# Designing a minibinder against bacterial PurS

The surface covered on PurS, a subunit of bacterial phosphoribosylformylglycinamidine synthase, consisted of two loops and neighbouring parts of helices and strands. It offered hydrophobic side chains, exposed backbone and a few charges to a helical binder of 79 residues.

Target sequence: MKKVTVAVALRESILDPQGVAVKGGLVQLGFAGVEEVRIGKRIELLVADETTDAMIHEMCQKLLVNTVMEDYRFDVEEVTTA

Starting binder: SSEEIRRAMEALFAAFAERAGELKDPEGLAAFRRFLRLNREFLERTFREERDNLTILSIRLQTAAEDMRDYADEMLAMQ

Folding the sequences together gives this model.
């Protein structure tokens, strides 16, 4: 089995009001060096070993990600029995 | 049916267009309206490309609805 972790976030040009709010909160807590916060989605998939990176891109483009307004990246980890 | 999903989409965007009127900051209103337009563009593309796939249409509509609700809530909290 493979574990796929997909990170999805709004494109840089799109205002992220949750990120703005969290940045303000961090600065108020004393973390003045925080320049930007972006809040995204984490999607975890457990897939068959024969699943390729190309197939994972297709899953993202066809269903998991709004490609008009979001960027994504993923990591693949092989899951072995203990 | 795809007709039912399109009616739901139209009702959804009408509701969020009305909710946009609750925003008092012109820059926030413009940002929210842009967010709505981009979601609508994506869904319209979905109807053209996946028009016979009711599952894809429904999932993308529900996801857009959740995203627009979260965005609106955060925008309103900022003012």
């Amino acid at each position: 089995m493979k574990k796929v972790t997909v990170a999805v976030a709004l494109r840089e040009s799109i205002l992220d009001p949750q990120g703005v709010a969290v940045k303000g909160g961090l600065v108020q807590l004393g973390f003045a060096g925080v320049e930007e916060v972006r809040i995204g989605k984490r999607i975890e998939l457990l897939v068959a070993d024969e699943t390729t990176d190309a197939m994972i891109h297709e899953m993202c483009q066809k269903l998991l990600v709004n490609t008009v307004m979001e960027d994504y990246r993923f990591d693949v980890e092989e899951v072995t029995t203990a | 049916s795809s007709e039912e999903i399109r009616r739901a989409m139209e009702a959804l965007f009408a509701a969020f267009a009305e909710r946009a009127g609750e925003l008092k900051d012109p820059e926030g209103l413009a940002a929210f309206r842009r967010f709505l337009r981009l979601n609508r563009e994506f869904l319209e593309r979905t109807f053209r490309e996946e028009r016979d796939n009711l599952t894809i249409l429904s999932i993308r509509l529900q996801t857009a609805a959740e995203d627009m609700r979260d965005y609106a809530d955060e925008m309103l909290a900022m003012q």

Every structure here, and every gain, loss or tie, was computed rather than measured.

Binder helix 2 lay against target Ile14, Val68 and Met69, while helix 3 ran from target Leu63 to Pro17. Each candidate was made from the best design so far and compared with it. Changes always refer to binder residues.

## 1. Positions 35 and 60

With leucine in place of Phe35 and tyrosine in place of Arg60, predicted binding was far inferior. Phe35 had packed against target Leu10 and Met69, and Arg60 had hydrogen-bonded to the backbone of target Gln61 and Lys62. No reliable pose emerged, and either change could have been responsible.

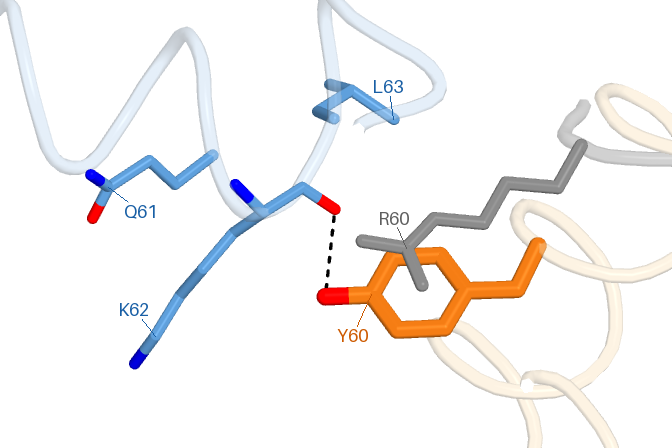
Tyrosine in place of Arg60 near target Gln61, Lys62 and Leu63, with the old side chain gray, the new orange and the target blue. The close-ups each come from a single predicted structure, whose polar contacts are dashed; only those that persist from model to model count as bonds in the text.

## 2. Positions 35 and 38

Following substitution of histidine for Phe35 and phenylalanine for Leu38, modelled binding was sharply reduced. Phe38 kept leucine's partners, target Ile14, Val68 and Met69, but His35 lost target Leu10. Binder Asp67 also lost its salt bridge to target Lys41. A more polar ring or extra bulk may have unsettled this hydrophobic patch.

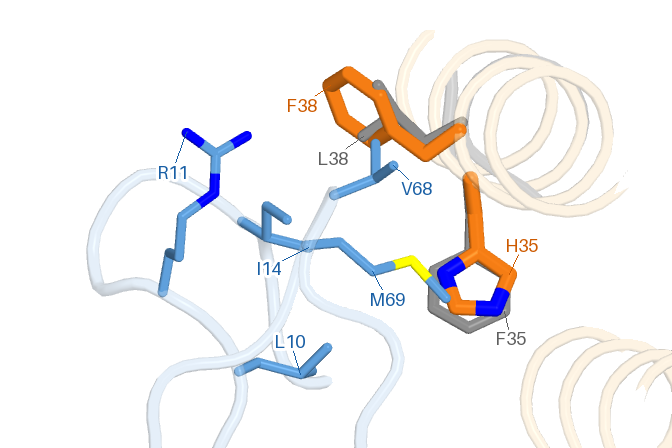
Histidine at 35 and phenylalanine at 38 near target Leu10, Ile14, Val68 and Met69.

## 3. Positions 34 and 38

Alanine in place of Arg34, with valine in place of Leu38, severely impaired predicted binding. The complex could not be modelled confidently. Alanine cannot make arginine's hydrogen bond to the backbone of target Ser13, and valine may have been too short to replace leucine's packing.

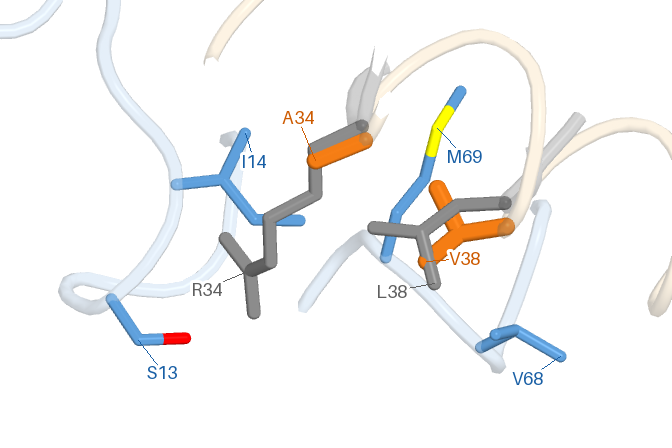
Alanine at 34 and valine at 38 near target Ser13, Ile14, Val68 and Met69.

## 4. Position 78

For glutamine in place of Met78, the computed result was rough parity, and methionine stayed. Packing against target Pro17 and Val20 gave way to a hydrogen bond with the backbone of that proline, apparently an even trade.

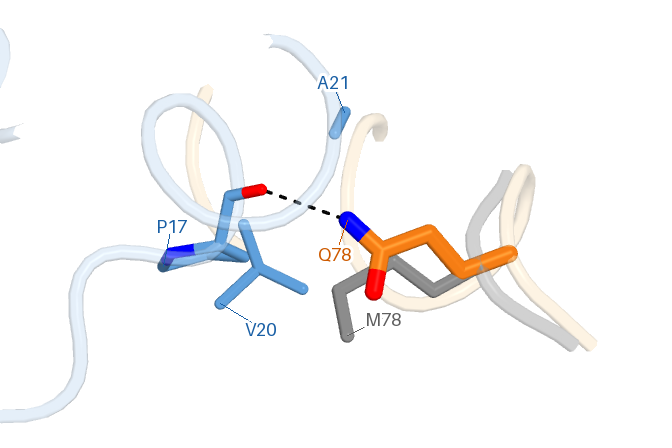
Glutamine at 78 near target Pro17, Val20 and Ala21.

## 5. Positions 39 and 71

Putting isoleucine in place of Asn39 and leucine in place of Tyr71 cut predicted binding drastically. Asn39 had touched target Met69. Tyr71 had packed against target Leu15 and Pro17 while hydrogen-bonding to the Leu15 backbone, a double role that leucine's side chain cannot fill. Without a dependable pose, that explanation remained tentative.

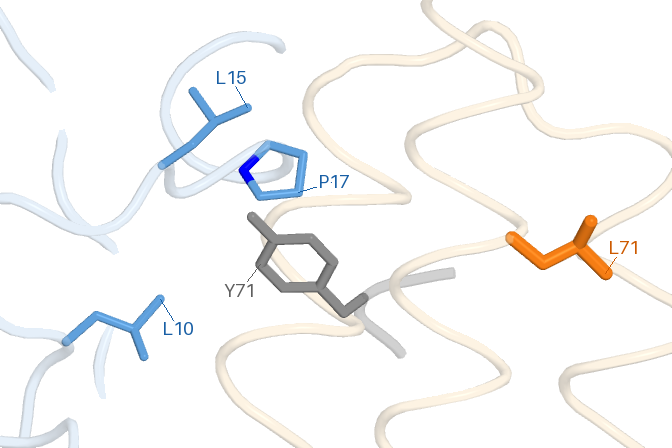
Leucine at 71, laid onto the earlier design's pose, near target Leu10, Leu15 and Pro17.

## 6. Positions 42 and 78

With serine in place of Phe42 and leucine in place of Met78, the binder was expected to bind more tightly. Phe42 had packed against target Asn66 and Val68; serine hydrogen-bonded to the first and still touched the second. Leu78 kept target Pro17 and Val20 and added Ala21, although binder Ile56 slipped from target Leu63. Either change could explain the gain, and both were carried forward.

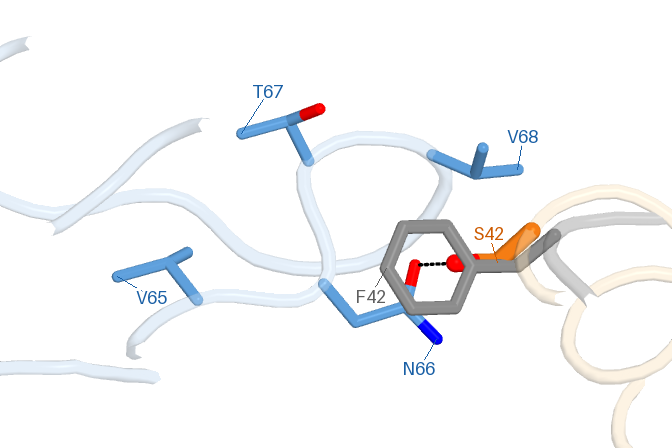
Serine at 42 near target Asn66, Thr67 and Val68.

## 7. Position 60

Tyrosine in place of Arg60, this time alone, gave far inferior predicted binding. In this background arginine packed against target Leu63, and so did tyrosine, so the contacts did not explain the loss.

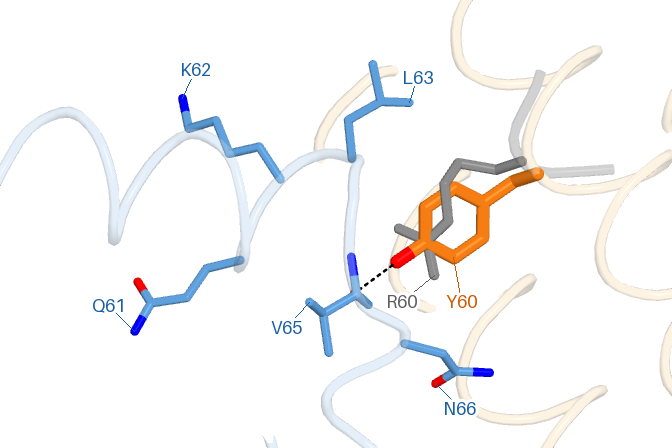
Tyrosine at 60 near target Gln61, Lys62 and Leu63.

## 8. Positions 35 and 74

After valine replaced Phe35 and serine replaced Glu74, modelled binding fell steeply. Val35 lost target Leu10, and Ser74 kept target Pro17 but lost Gln18. Binder Leu38 also parted from target Ile14 and Met69. Despite new contacts elsewhere, the shorter side chains seemed to loosen the packing.

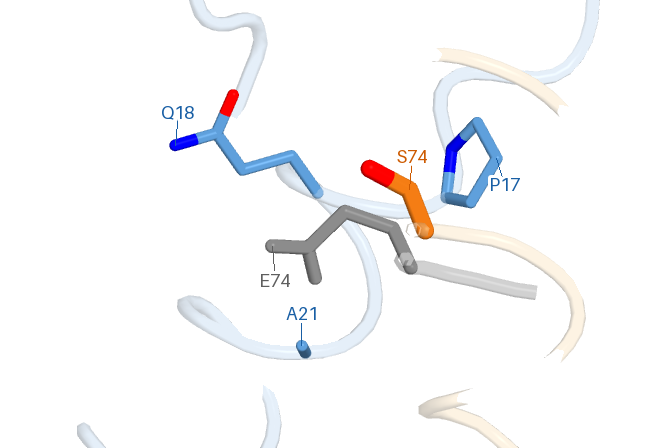
Serine at 74 near target Pro17, Gln18 and Ala21.

## 9. Positions 31 and 63

The candidate with arginine in place of Ala31 and phenylalanine in place of Thr63 was greatly impaired in predicted binding. Ala31 had sat against target Leu15, and Thr63 had only grazed target Lys41. Either larger residue may have crowded the interface, but no credible pose was available to show it.

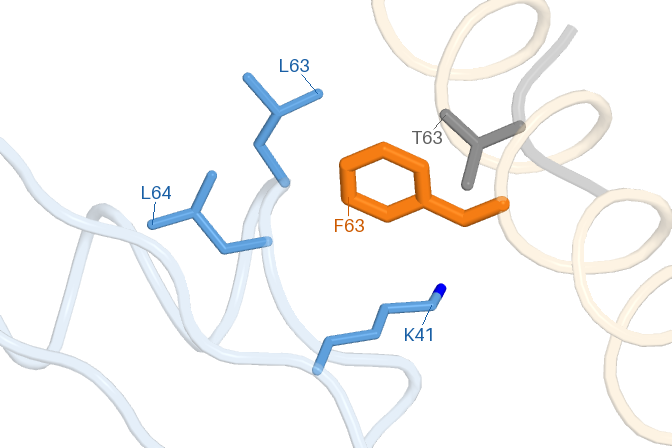
Phenylalanine at 63 near target Lys41, Leu63 and Leu64.

## 10. Position 60

For histidine in place of Arg60, computed binding came out about level, and arginine was retained. Histidine kept the packing on target Leu63 and hydrogen-bonded to the backbone of target Lys62, while binder Ile56 regained the same leucine. Being smaller than tyrosine, this ring perhaps positioned its hydrogen-bond donor more easily.

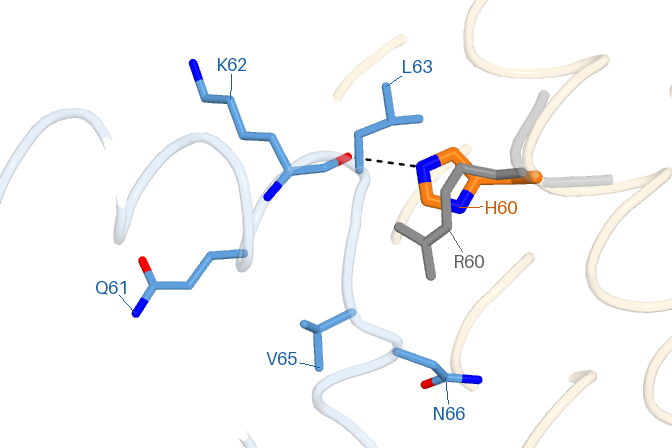
Histidine at 60 near target Lys62 and Leu63.

## 11. Positions 56 and 71

Phenylalanine in place of Ile56, together with glutamate in place of Tyr71, greatly reduced predicted binding. Ile56 had only brushed target Lys62 and Leu63. Glutamate would bring a charge to where tyrosine had covered target Leu15 and Pro17, a plausible penalty, though the pose was too uncertain to confirm this.

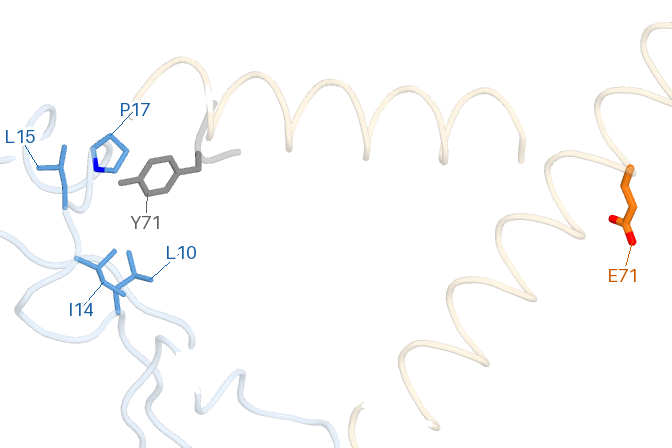
Glutamate at 71, laid onto the earlier design's pose, near target Ile14, Leu15 and Pro17.

## 12. Positions 35 and 38

With leucine in place of Phe35 and glutamine in place of Leu38, the binder was expected to bind much more loosely. It found no convincing pose. A smaller side chain and a polar amide were probably poor cover for target Leu10, Ile14, Val68 and Met69.

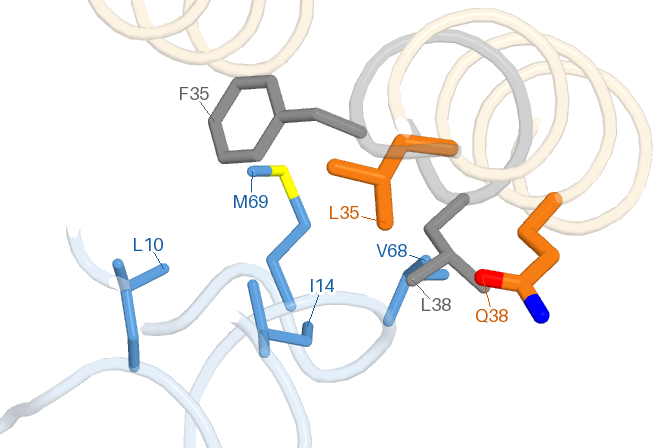
Leucine at 35 and glutamine at 38 near target Leu10, Ile14, Val68 and Met69.

## 13. Positions 39 and 60

With methionine in place of Asn39 and tyrosine in place of Arg60, predicted binding was inferior. Position 39 exchanged a hydrogen bond to target Asn66 for packing on target Met69, and Tyr60 only skimmed target Leu63. The loss was milder than with tyrosine alone, so methionine may have compensated in part.

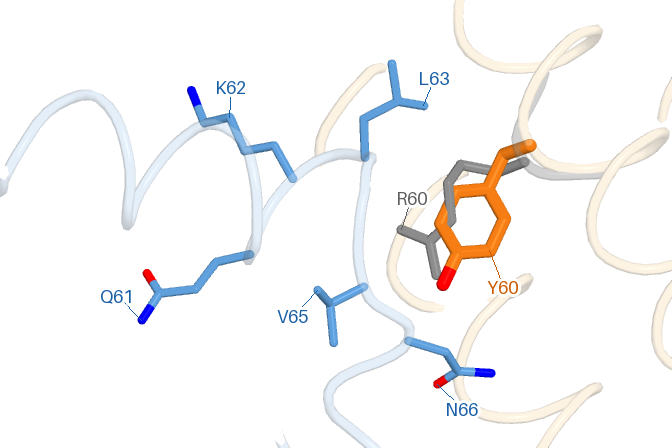
Tyrosine at 60 near target Leu63, Val65 and Asn66.

## 14. Position 42

Following substitution of leucine for Ser42, modelled binding was enhanced, and this became the best design so far. Leucine gave up the hydrogen bond to target Asn66 and packed against both Asn66 and Val68. Binder Ile56 regained target Leu63, and binder Arg60 hydrogen-bonded to that residue's backbone. Fuller hydrophobic packing apparently outweighed the lost bond.

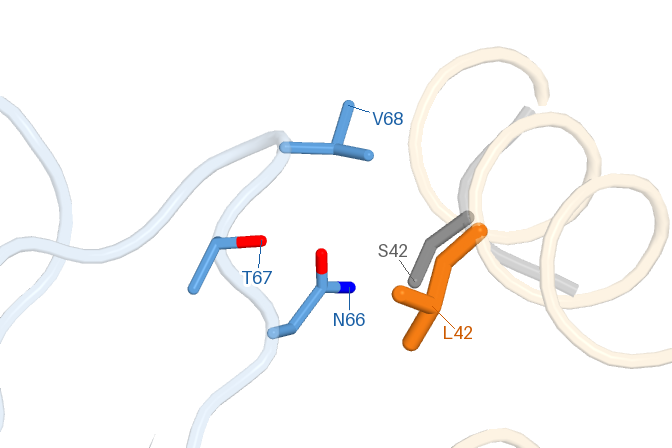
Leucine at 42 near target Asn66, Thr67 and Val68.

## 15. Positions 24 and 63

Threonine in place of Lys24, with arginine in place of Thr63, impaired predicted binding. Position 24, in a loop, made no lasting target contact either way. Arg63 hydrogen-bonded to the backbone of target Leu63 and Leu64 but brought positive charge near target Lys41. Binder Asn39, Ile56 and Arg60 each lost a contact, which may have outweighed the new bonds.

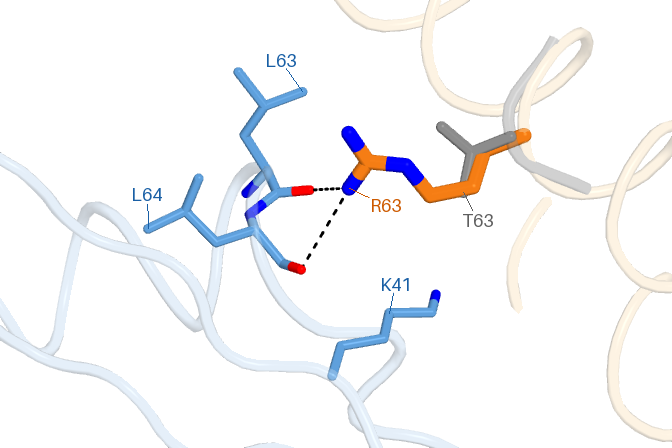
Arginine at 63 near target Lys41, Leu63 and Leu64.

## 16. Positions 28 and 63

For tyrosine in place of Gly28 and arginine in place of Thr63, the computed result was a loss. Tyr28 reached target Leu15, which glycine had not, but binder Met75 lost it. Arg63 again bonded to the backbone of target Leu63, while binder Arg60 lost that bond and Asn39 its bond to target Asn66. The new contacts seemed to displace existing ones.

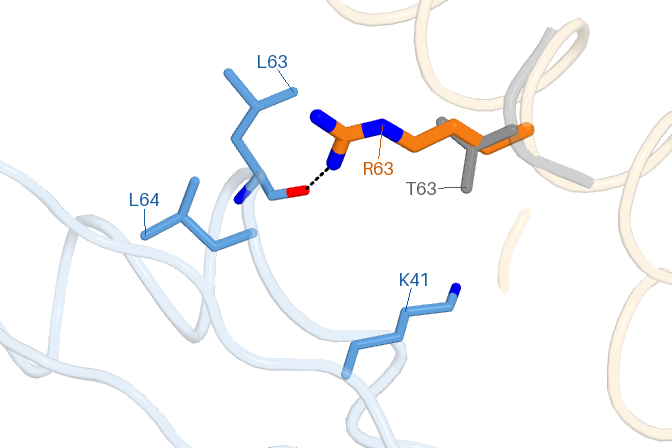
Arginine at 63 beside target Lys41, Leu63 and Leu64.

## 17. Positions 34 and 60

Lysine in place of both Arg34 and Arg60 reduced predicted binding. Lys34 lost the hydrogen bond to the backbone of target Ser13. Arg60 had by now bonded to the backbone of target Gln61, Lys62, Leu63 and Val65; lysine kept only the Lys62 bond and the packing on Leu63. Charge was conserved, so arginine's reach and branched array of donors probably mattered.

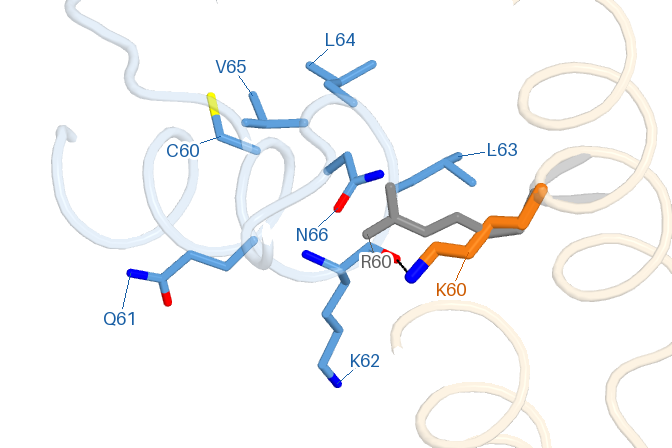
Lysine at 60 near target Gln61, Lys62, Leu63 and Val65.

## What the target wanted

The best design overall was candidate 14, with leucine in place of both Phe42 and Met78. It had a confidently modelled interface and was predicted to bind better than the starting design.

Final binder: SSEEIRRAMEALFAAFAERAGELKDPEGLAAFRRFLRLNRELLERTFREERDNLTILSIRLQTAAEDMRDYADEMLALQ

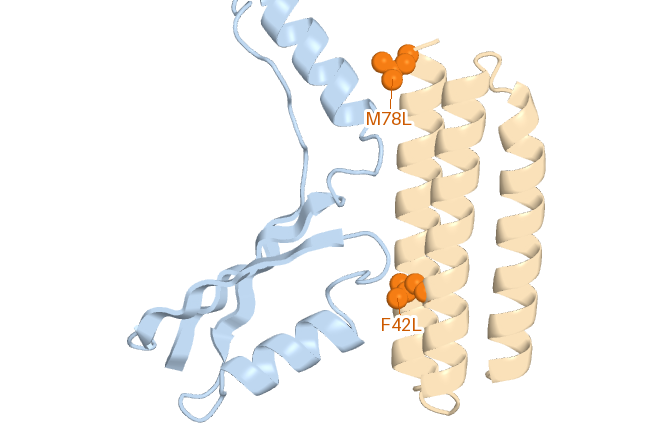
The whole final complex, with the target pale blue, the binder pale orange and the changed side chains as orange spheres.

The predictions favored a hydrophobic face on binder helix 2, with Phe35, Leu38 and Leu42 covering target Ile14, Val68 and Met69. On helix 3, they favored Tyr71 against target Leu15 and Pro17, with Leu78 reaching target Val20 and Ala21. Exposed target backbone suited hydrogen-bond donors, namely binder Arg34 and Arg60, though histidine was tolerated at 60.

They disfavored tyrosine at 60 and lysine in place of both arginines. Smaller or polar residues at 35, any replacement tried at 38 or 71, and large residues at 63 also accompanied losses, but only in paired changes, so those cautions were less certain.